The starting design was a 93-residue minibinder, modelled with its second and fourth helices lying against a largely helical face of a cyclic nucleotide-binding domain-containing protein from Methylococcaceae.

Target sequence: MHIDLFKNTDSVETFPAGTAIFSEGEDSDGLMYVLLEGEVEVFVGGKPVNLIGPGEFLGEIGLIDRGPRSATAIATMDSKLAPINEKRFQFLVRQTPNFALAVMRSMAERLRLPRD

Starting binder: QNYKKALEAFLKEVDGEELHKNNKEINEEGLKGIDGKDVLKFLRILLKFVKYGKGEIKKPEDILTKEEKKNLKKMPKEMLIGAVDFFDKLLKQ

This is the structural model for those sequences.
Amino acid sequence: MHIDLFKNTDSVETFPAGTAIFSEGEDSDGLMYVLLEGEVEVFVGGKPVNLIGPGEFLGEIGLIDRGPRSATAIATMDSKLAPINEKRFQFLVRQTPNFALAVMRSMAERLRLPRD
Amino acid sequence: QNYKKALEAFLKEVDGEELHKNNKEINEEGLKGIDGKDVLKFLRILLKFVKYGKGEIKKPEDILTKEEKKNLKKMPKEMLIGAVDFFDKLLKQ
């Protein structure tokens, strides 16, 4: 996803290396994030399951289902993230339909069924 | 592929016709003009069917609420079919 869509938002959040963006079981507050700078590692049940680079999403499941976080996300280096709430999500879909397709790709990656 | 069959059954119930029509894979142009609220509602519904497929929802009748079924009924049918096919292909990669 083109990172420039998010770089000039008013709500860019910074996370020092080693800090959690969110933890498994937390209320999502209906937020997802785009990683702008840095690197984030995702853990499920304490096991690393994914590594997130700039332009990629995290927390989209929590925005979509409004349930608790299904994973822990930890900054592996100083990182900058753009939060996206439901209202911003709807705006981005309207202005940039490819955003919806990108979210679907990220969802599928997170939800991929076992091969056997 | 239990989730896809369950979702297709609900789409057939909503549409009242054959399961899948010959539709193009959904793309950016196919999403133009669609309300972002409707896209979010659809993604929420899609997620529930995946949870059913993973066994997190046990009974088919527990997948969608009455309101969610109503929302699905109001959505553009060609968008729904194309989006389901697109998402299913992604899940299989």

The binder's Leu40, Leu43, Leu47, Phe86 and Phe87 covered a hydrophobic patch that included the target's Ile64, Phe89, Met104, Met107 and Leu111. At its edge, binder Arg44 and Lys51 formed salt bridges with target Glu86 and Asp65, respectively. Every structure and binding effect described here was computed, not measured. Each step mutated the template, meaning the best design up to that point.

## Step 1: Positions 43, 83, 86 and 90

Consider Leu43→Lys, Ala83→Phe, Phe86→Leu and Leu90→Met. Relative to the template, predicted affinity fell sharply. The variant could not be placed reliably on the target, so its contacts were unknown. Leu43 had sat among target Ile64, Phe89, Met104 and Met107, where burying a charge would probably be costly.

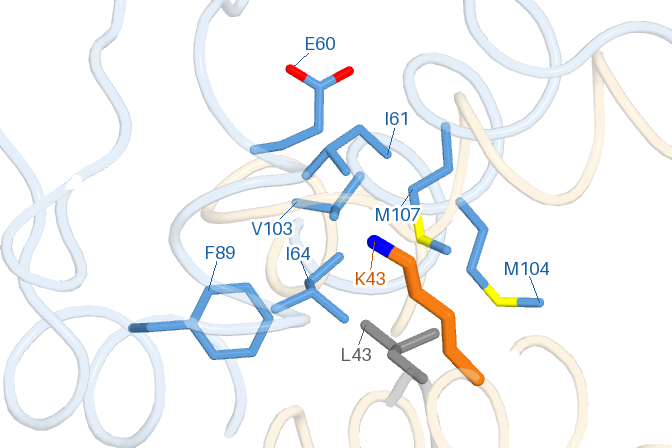
Leu43→Lys overlaid on the earlier pose near target Ile64, Phe89 and Met104, with the old side chain gray, the new one orange and target residues blue. Only one of the repeated predictions is pictured each time, with dashes for its possible hydrogen bonds; the text follows the consensus of the predictions, so the two can differ.

## Step 2: Positions 3 and 54

The variant with Tyr3→Val and Lys54→Glu had lower predicted affinity than the template. Val3 reached target Leu111, and Glu54 formed a salt bridge with target Arg110. However, Lys54's hydrogen bond to the target's Leu111 backbone disappeared, as did some hydrophobic contacts of binder Leu47, Phe86 and Phe87. The new ion pair apparently did not compensate.

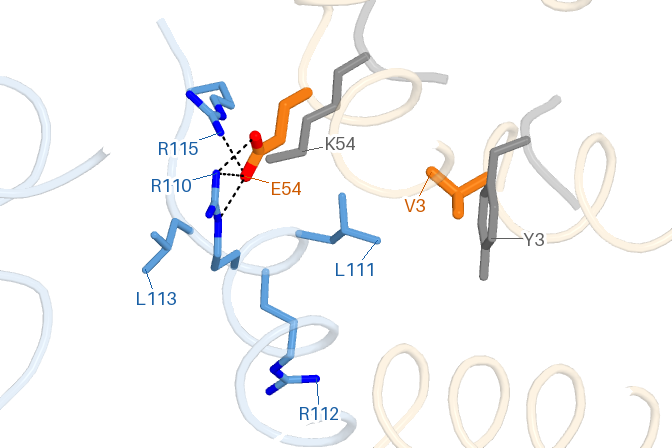
Lys54→Glu and Tyr3→Val with target Arg110, Leu111 and Leu113.

## Step 3: Positions 36, 43, 91 and 93

For this binder, Gly36→Asn, Leu43→Ile, Leu91→Met and Gln93→Asn were predicted to hinder binding. Asn36 gained a hydrogen bond to the target's Gln90 backbone, but Ile43 lost target Phe89, and Met91 traded target Ala108 for Arg112. Isoleucine branches closer to the backbone than leucine and may have fitted the patch less well.

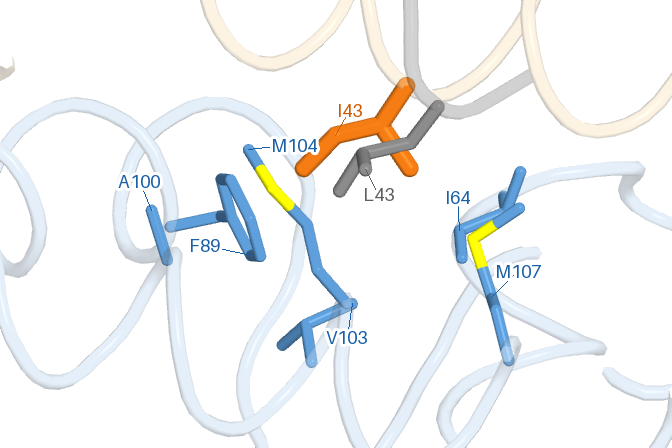
Leu43→Ile with target Ile64, Phe89, Met104 and Met107.

## Step 4: Positions 37 and 92

Consider Lys37→Glu and Lys92→Glu. Predicted affinity rose greatly, and this variant became the template. The glutamates only grazed target Gln90 and Arg112, so their direct contacts explained little. The binder shifted: its Tyr3 hydrogen-bonded to the target's Leu111 backbone, its Leu46 and Met79 reached target Met104 and Ala100, and its Lys51 salt bridge broke. Less positive charge may have suited a surface bearing several arginines, though neither mutation was tested alone.

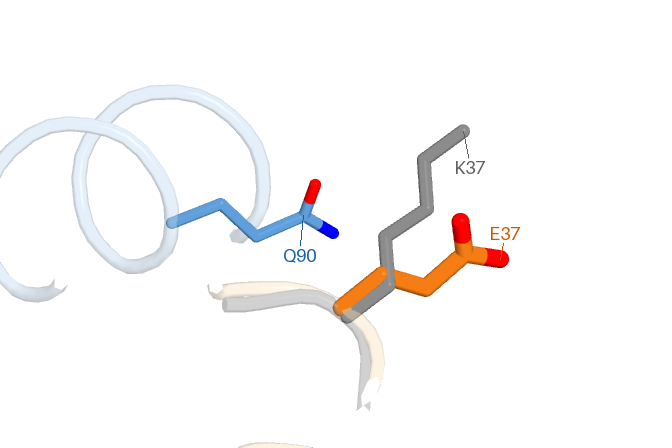
Lys37→Glu beside target Gln90.

## Step 5: Positions 31, 34, 36 and 79

The combination of Leu31→Phe, Ile34→Leu, Gly36→Gln and Met79→Ala gave far lower predicted affinity. Ala79 fell short of target Ala100 and Met104, while the bulkier Phe31 moved onto them and left target Pro97. Gln36 added contacts around target Val93, and Leu34 made none consistently. The pose shifted, sacrificing the hydrogen bonds of binder Tyr3 and Glu28.

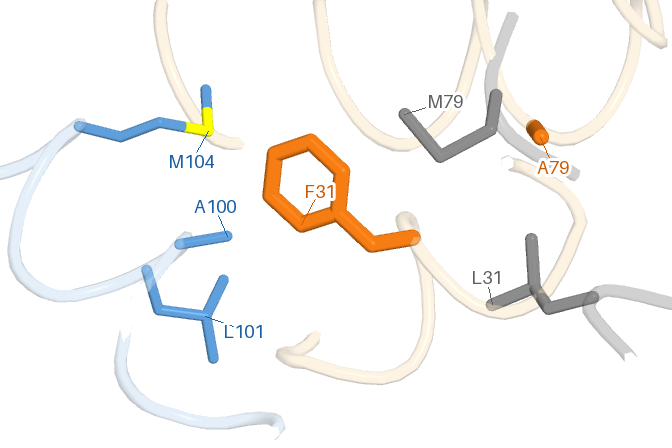
Leu31→Phe and Met79→Ala near target Ala100, Leu101 and Met104, with the old binder overlaid on the new pose.

## Step 6: Positions 34 and 36

Ile34→Asp with Gly36→Leu was predicted to hinder binding severely. No dependable pose emerged. Both original residues had skimmed the target near Val93, so a charge at 34 or bulk at 36 may have spoiled a close approach.

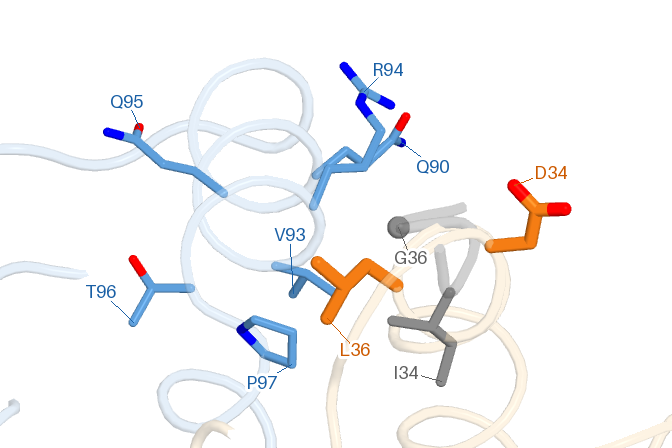
Gly36→Leu and Ile34→Asp overlaid on the earlier pose near target Gln90, Val93, Arg94 and Pro97.

## Step 7: Positions 43 and 86

Consider Leu43→Ile and Phe86→Tyr. Modelled affinity dropped far below the template's. Ile43 kept leucine's partners and added target Val103. Tyr86 hydrogen-bonded to the target's Met104 backbone but left Met107 and Leu111, and binder Leu40 lost target Ile64. Accommodating the hydroxyl may have drawn the ring away from useful hydrophobic packing.

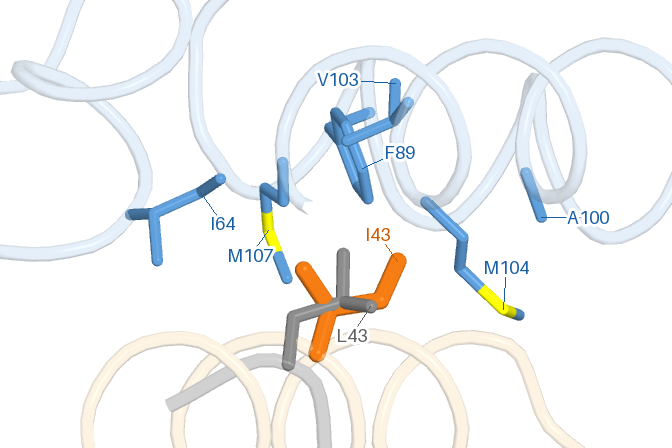
Leu43→Ile with target Ile64, Phe89, Val103, Met104 and Met107.

## Step 8: Positions 7, 28, 54 and 82

The variant with Leu7→Arg, Glu28→Ile, Lys54→Arg and Gly82→Ala had higher predicted affinity and became the template. Ile28, in a loop, gave up a hydrogen bond to target Asn98 but rested against both Pro97 and Asn98. Arg54 hydrogen-bonded to the target's Leu111 backbone despite the like charge of nearby target Arg115. Ala82 added a methyl group against target Met104, while Arg7 made no lasting contact. The gain could not be assigned to any one mutation.

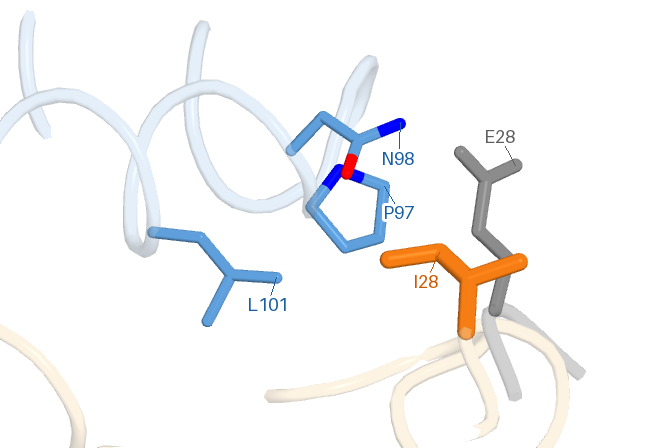
Glu28→Ile with target Pro97, Asn98 and Leu101.

## Step 9: Positions 28, 31, 47 and 86

For this binder, Ile28→Leu, Leu31→Asp, Leu47→Glu and Phe86→Leu were predicted to weaken binding greatly. Leu28 stayed engaged, but Asp31 left target Pro97 and Leu101, and Leu86 retained only target Ala108. Glu47 lost target Ile61, Met107 and Leu111 and placed its negative charge beside target Asp65. Lost packing and repulsion probably both contributed.

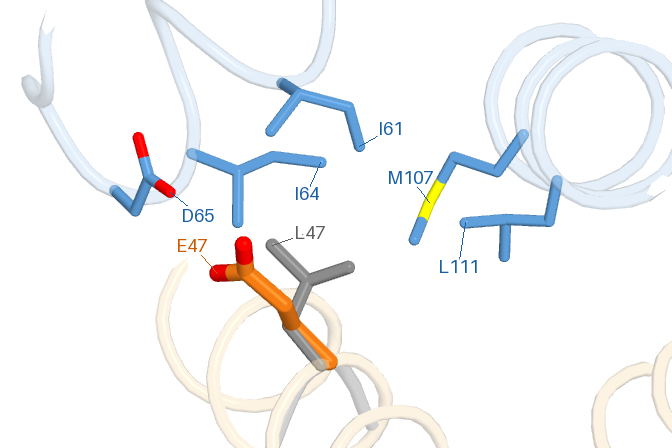
Leu47→Glu with target Ile61, Ile64, Asp65, Met107 and Leu111.

## Step 10: Positions 42, 43, 54 and 90

Consider Phe42→Asp, Leu43→Ile, Arg54→Phe and Leu90→Thr. Predicted affinity was much reduced. Ile43 preserved its contacts, but Asp42 and Phe54 had no steady partners, and the shorter Thr90 no longer reached target Leu111 or Arg112. Together, these changes seemed to loosen the binder's hold around target Leu111.

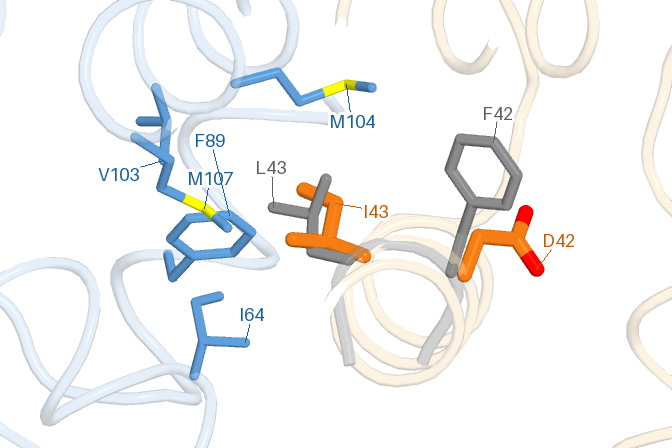
Leu43→Ile and Phe42→Asp with target Ile64, Phe89, Met104 and Met107.

## Step 11: Positions 37 and 86

The Glu37→Pro, Phe86→Lys variant had lower computed affinity than the template. Pro37 still touched target Gln90. Lys86 abandoned target Met107, Ala108 and Leu111 and approached target Arg105, plausibly exchanging aromatic packing for charge repulsion. Binder Arg54 also lost its hydrogen bond.

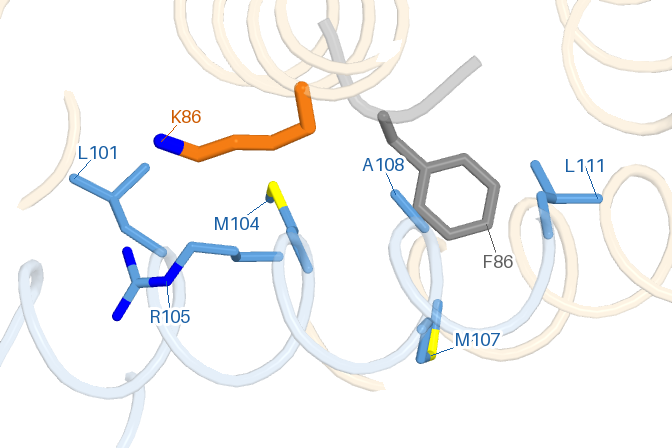
Phe86→Lys with target Met104, Arg105, Met107 and Leu111.

## Step 12: Positions 28, 31, 37 and 54

Ile28→Val, Leu31→Tyr, Glu37→Ile and Arg54→Met together were predicted to hinder binding. Val28 lay against target Pro97 and Leu101, but the other new side chains all lost hold of the target. Methionine, though long, lacked the donor groups with which Arg54 had bonded to the target backbone.

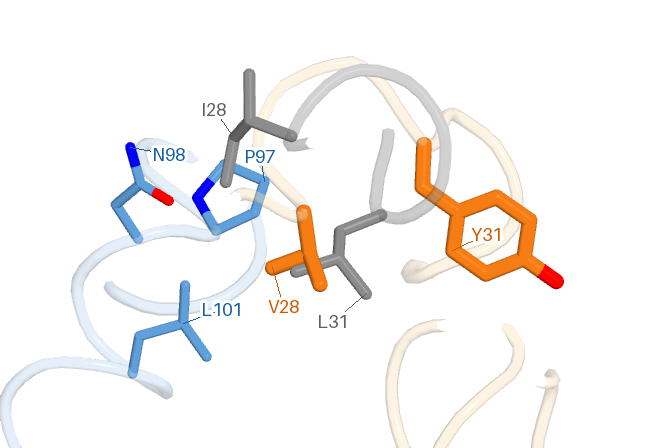
Ile28→Val and Leu31→Tyr with target Pro97, Asn98 and Leu101.

## Step 13: Positions 1, 28, 89 and 92

Consider Gln1→Ser, Ile28→Glu, Lys89→Glu and Glu92→Lys. Predicted affinity was about unchanged, and the template was kept. Ser1 stayed clear of the target, and Glu28 recovered its hydrogen bond to target Asn98. Glu89 formed salt bridges with target Arg105 and Arg112 but lay near target Glu109, while Lys92 brought positive charge toward Arg105. Attraction and repulsion may have cancelled.

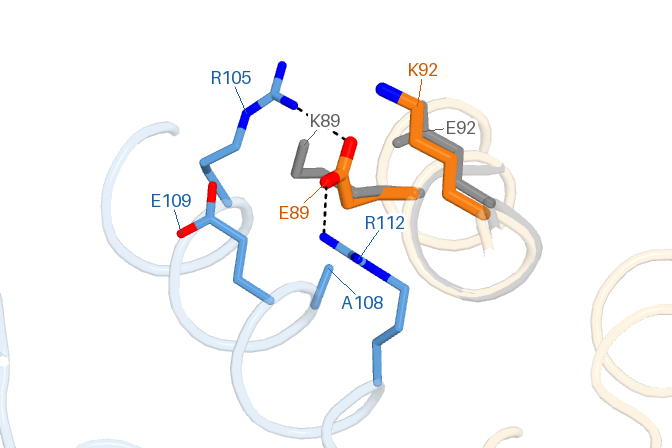
Lys89→Glu and Glu92→Lys with target Arg105, Glu109 and Arg112.

## Step 14: Positions 36 and 79

The variant with Gly36→Leu and Met79→Val had far lower predicted affinity. Val79 could not reach target Met104. Leu36 pressed against target Gln90 and Val93, while binder Leu31 and Leu40 lost target Pro97 and Ile64, respectively. A side chain in place of glycine may have propped the surfaces apart.

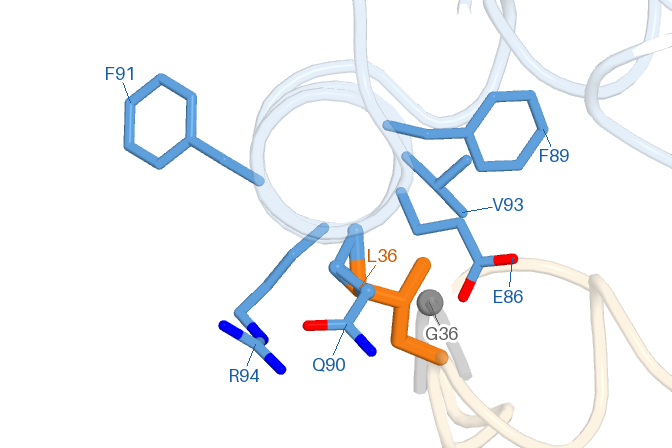
Gly36→Leu with target Gln90, Val93 and Arg94.

## Step 15: Positions 34 and 54

For this binder, Ile34→His and Arg54→Asp were predicted to weaken binding. His34 only brushed target Arg94. Asp54 formed a salt bridge with target Arg115 but gave up the hydrogen bond to the Leu111 backbone, and binder Leu31, Leu47 and Met79 lost contacts. As in step 2, an ion pair here seemed insufficient compensation.

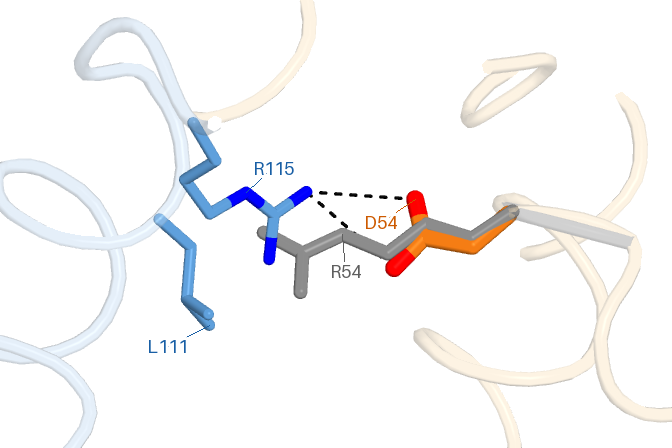
Arg54→Asp with target Leu111 and Arg115.

## Step 16: Positions 28, 52, 80 and 92

Consider Ile28→Glu, Tyr52→Leu, Leu80→Tyr and Glu92→Ser. Predicted affinity fell below the template's. Ser92 lost the backbone hydrogen bond to target Arg112, binder Phe86 left target Met104, and positions 52 and 80 stayed outside the interface. Glu28 bonded to target Asn98 as it had in the neutral step 13, so it was not an obvious cause.

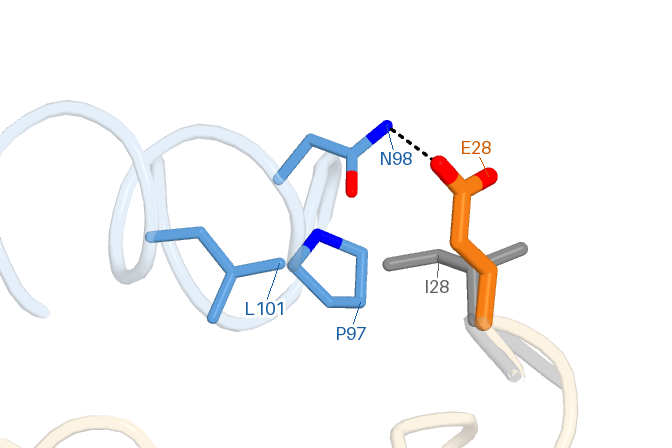
Ile28→Glu with target Pro97, Asn98 and Leu101.

## What the target wants

The best design came from step 8 and carried Leu7→Arg, Glu28→Ile, Lys37→Glu, Lys54→Arg, Gly82→Ala and Lys92→Glu. Its interface was modelled with confidence, and its predicted binding was far stronger than the starting design's.

Final binder: QNYKKAREAFLKEVDGEELHKNNKEINIEGLKGIDGEDVLKFLRILLKFVKYGRGEIKKPEDILTKEEKKNLKKMPKEMLIAAVDFFDKLLEQ

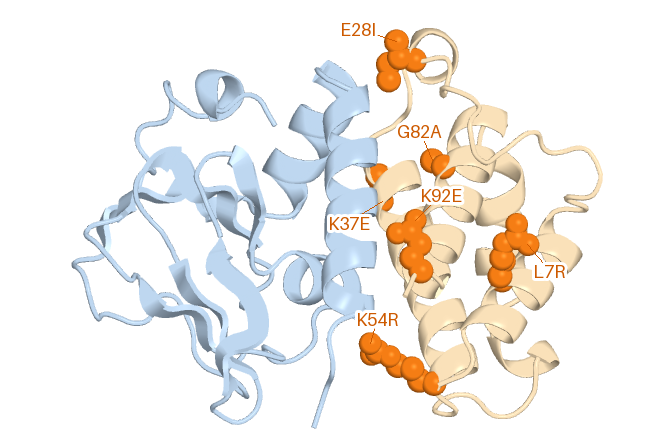
The final complex, with the target pale blue, the binder pale orange and side chains that differ from the start shown as orange spheres.

Because mutations came in groups, preferences at single positions remain inferences. The predictions favor a hydrophobic core of binder Leu40, Leu43, Leu47, Phe86 and Leu90 over target Ile64, Phe89, Met104, Met107 and Leu111. They also favor binder Leu31 against target Pro97 and Leu101, and the long Met79 with the small Ala82 beside target Met104.

At the rim, the favored binder keeps Arg44 paired with target Glu86, an arginine at 54 to hydrogen-bond to the target's Leu111 backbone, and glutamates at 37 and 92. Position 28 appears more tolerant. The predictions argue against charges in the core, side chains at Gly36, shorter residues at 79 and acids at 54. Even the conservative Leu43→Ile and Phe86→Tyr appeared only in variants predicted to bind more weakly.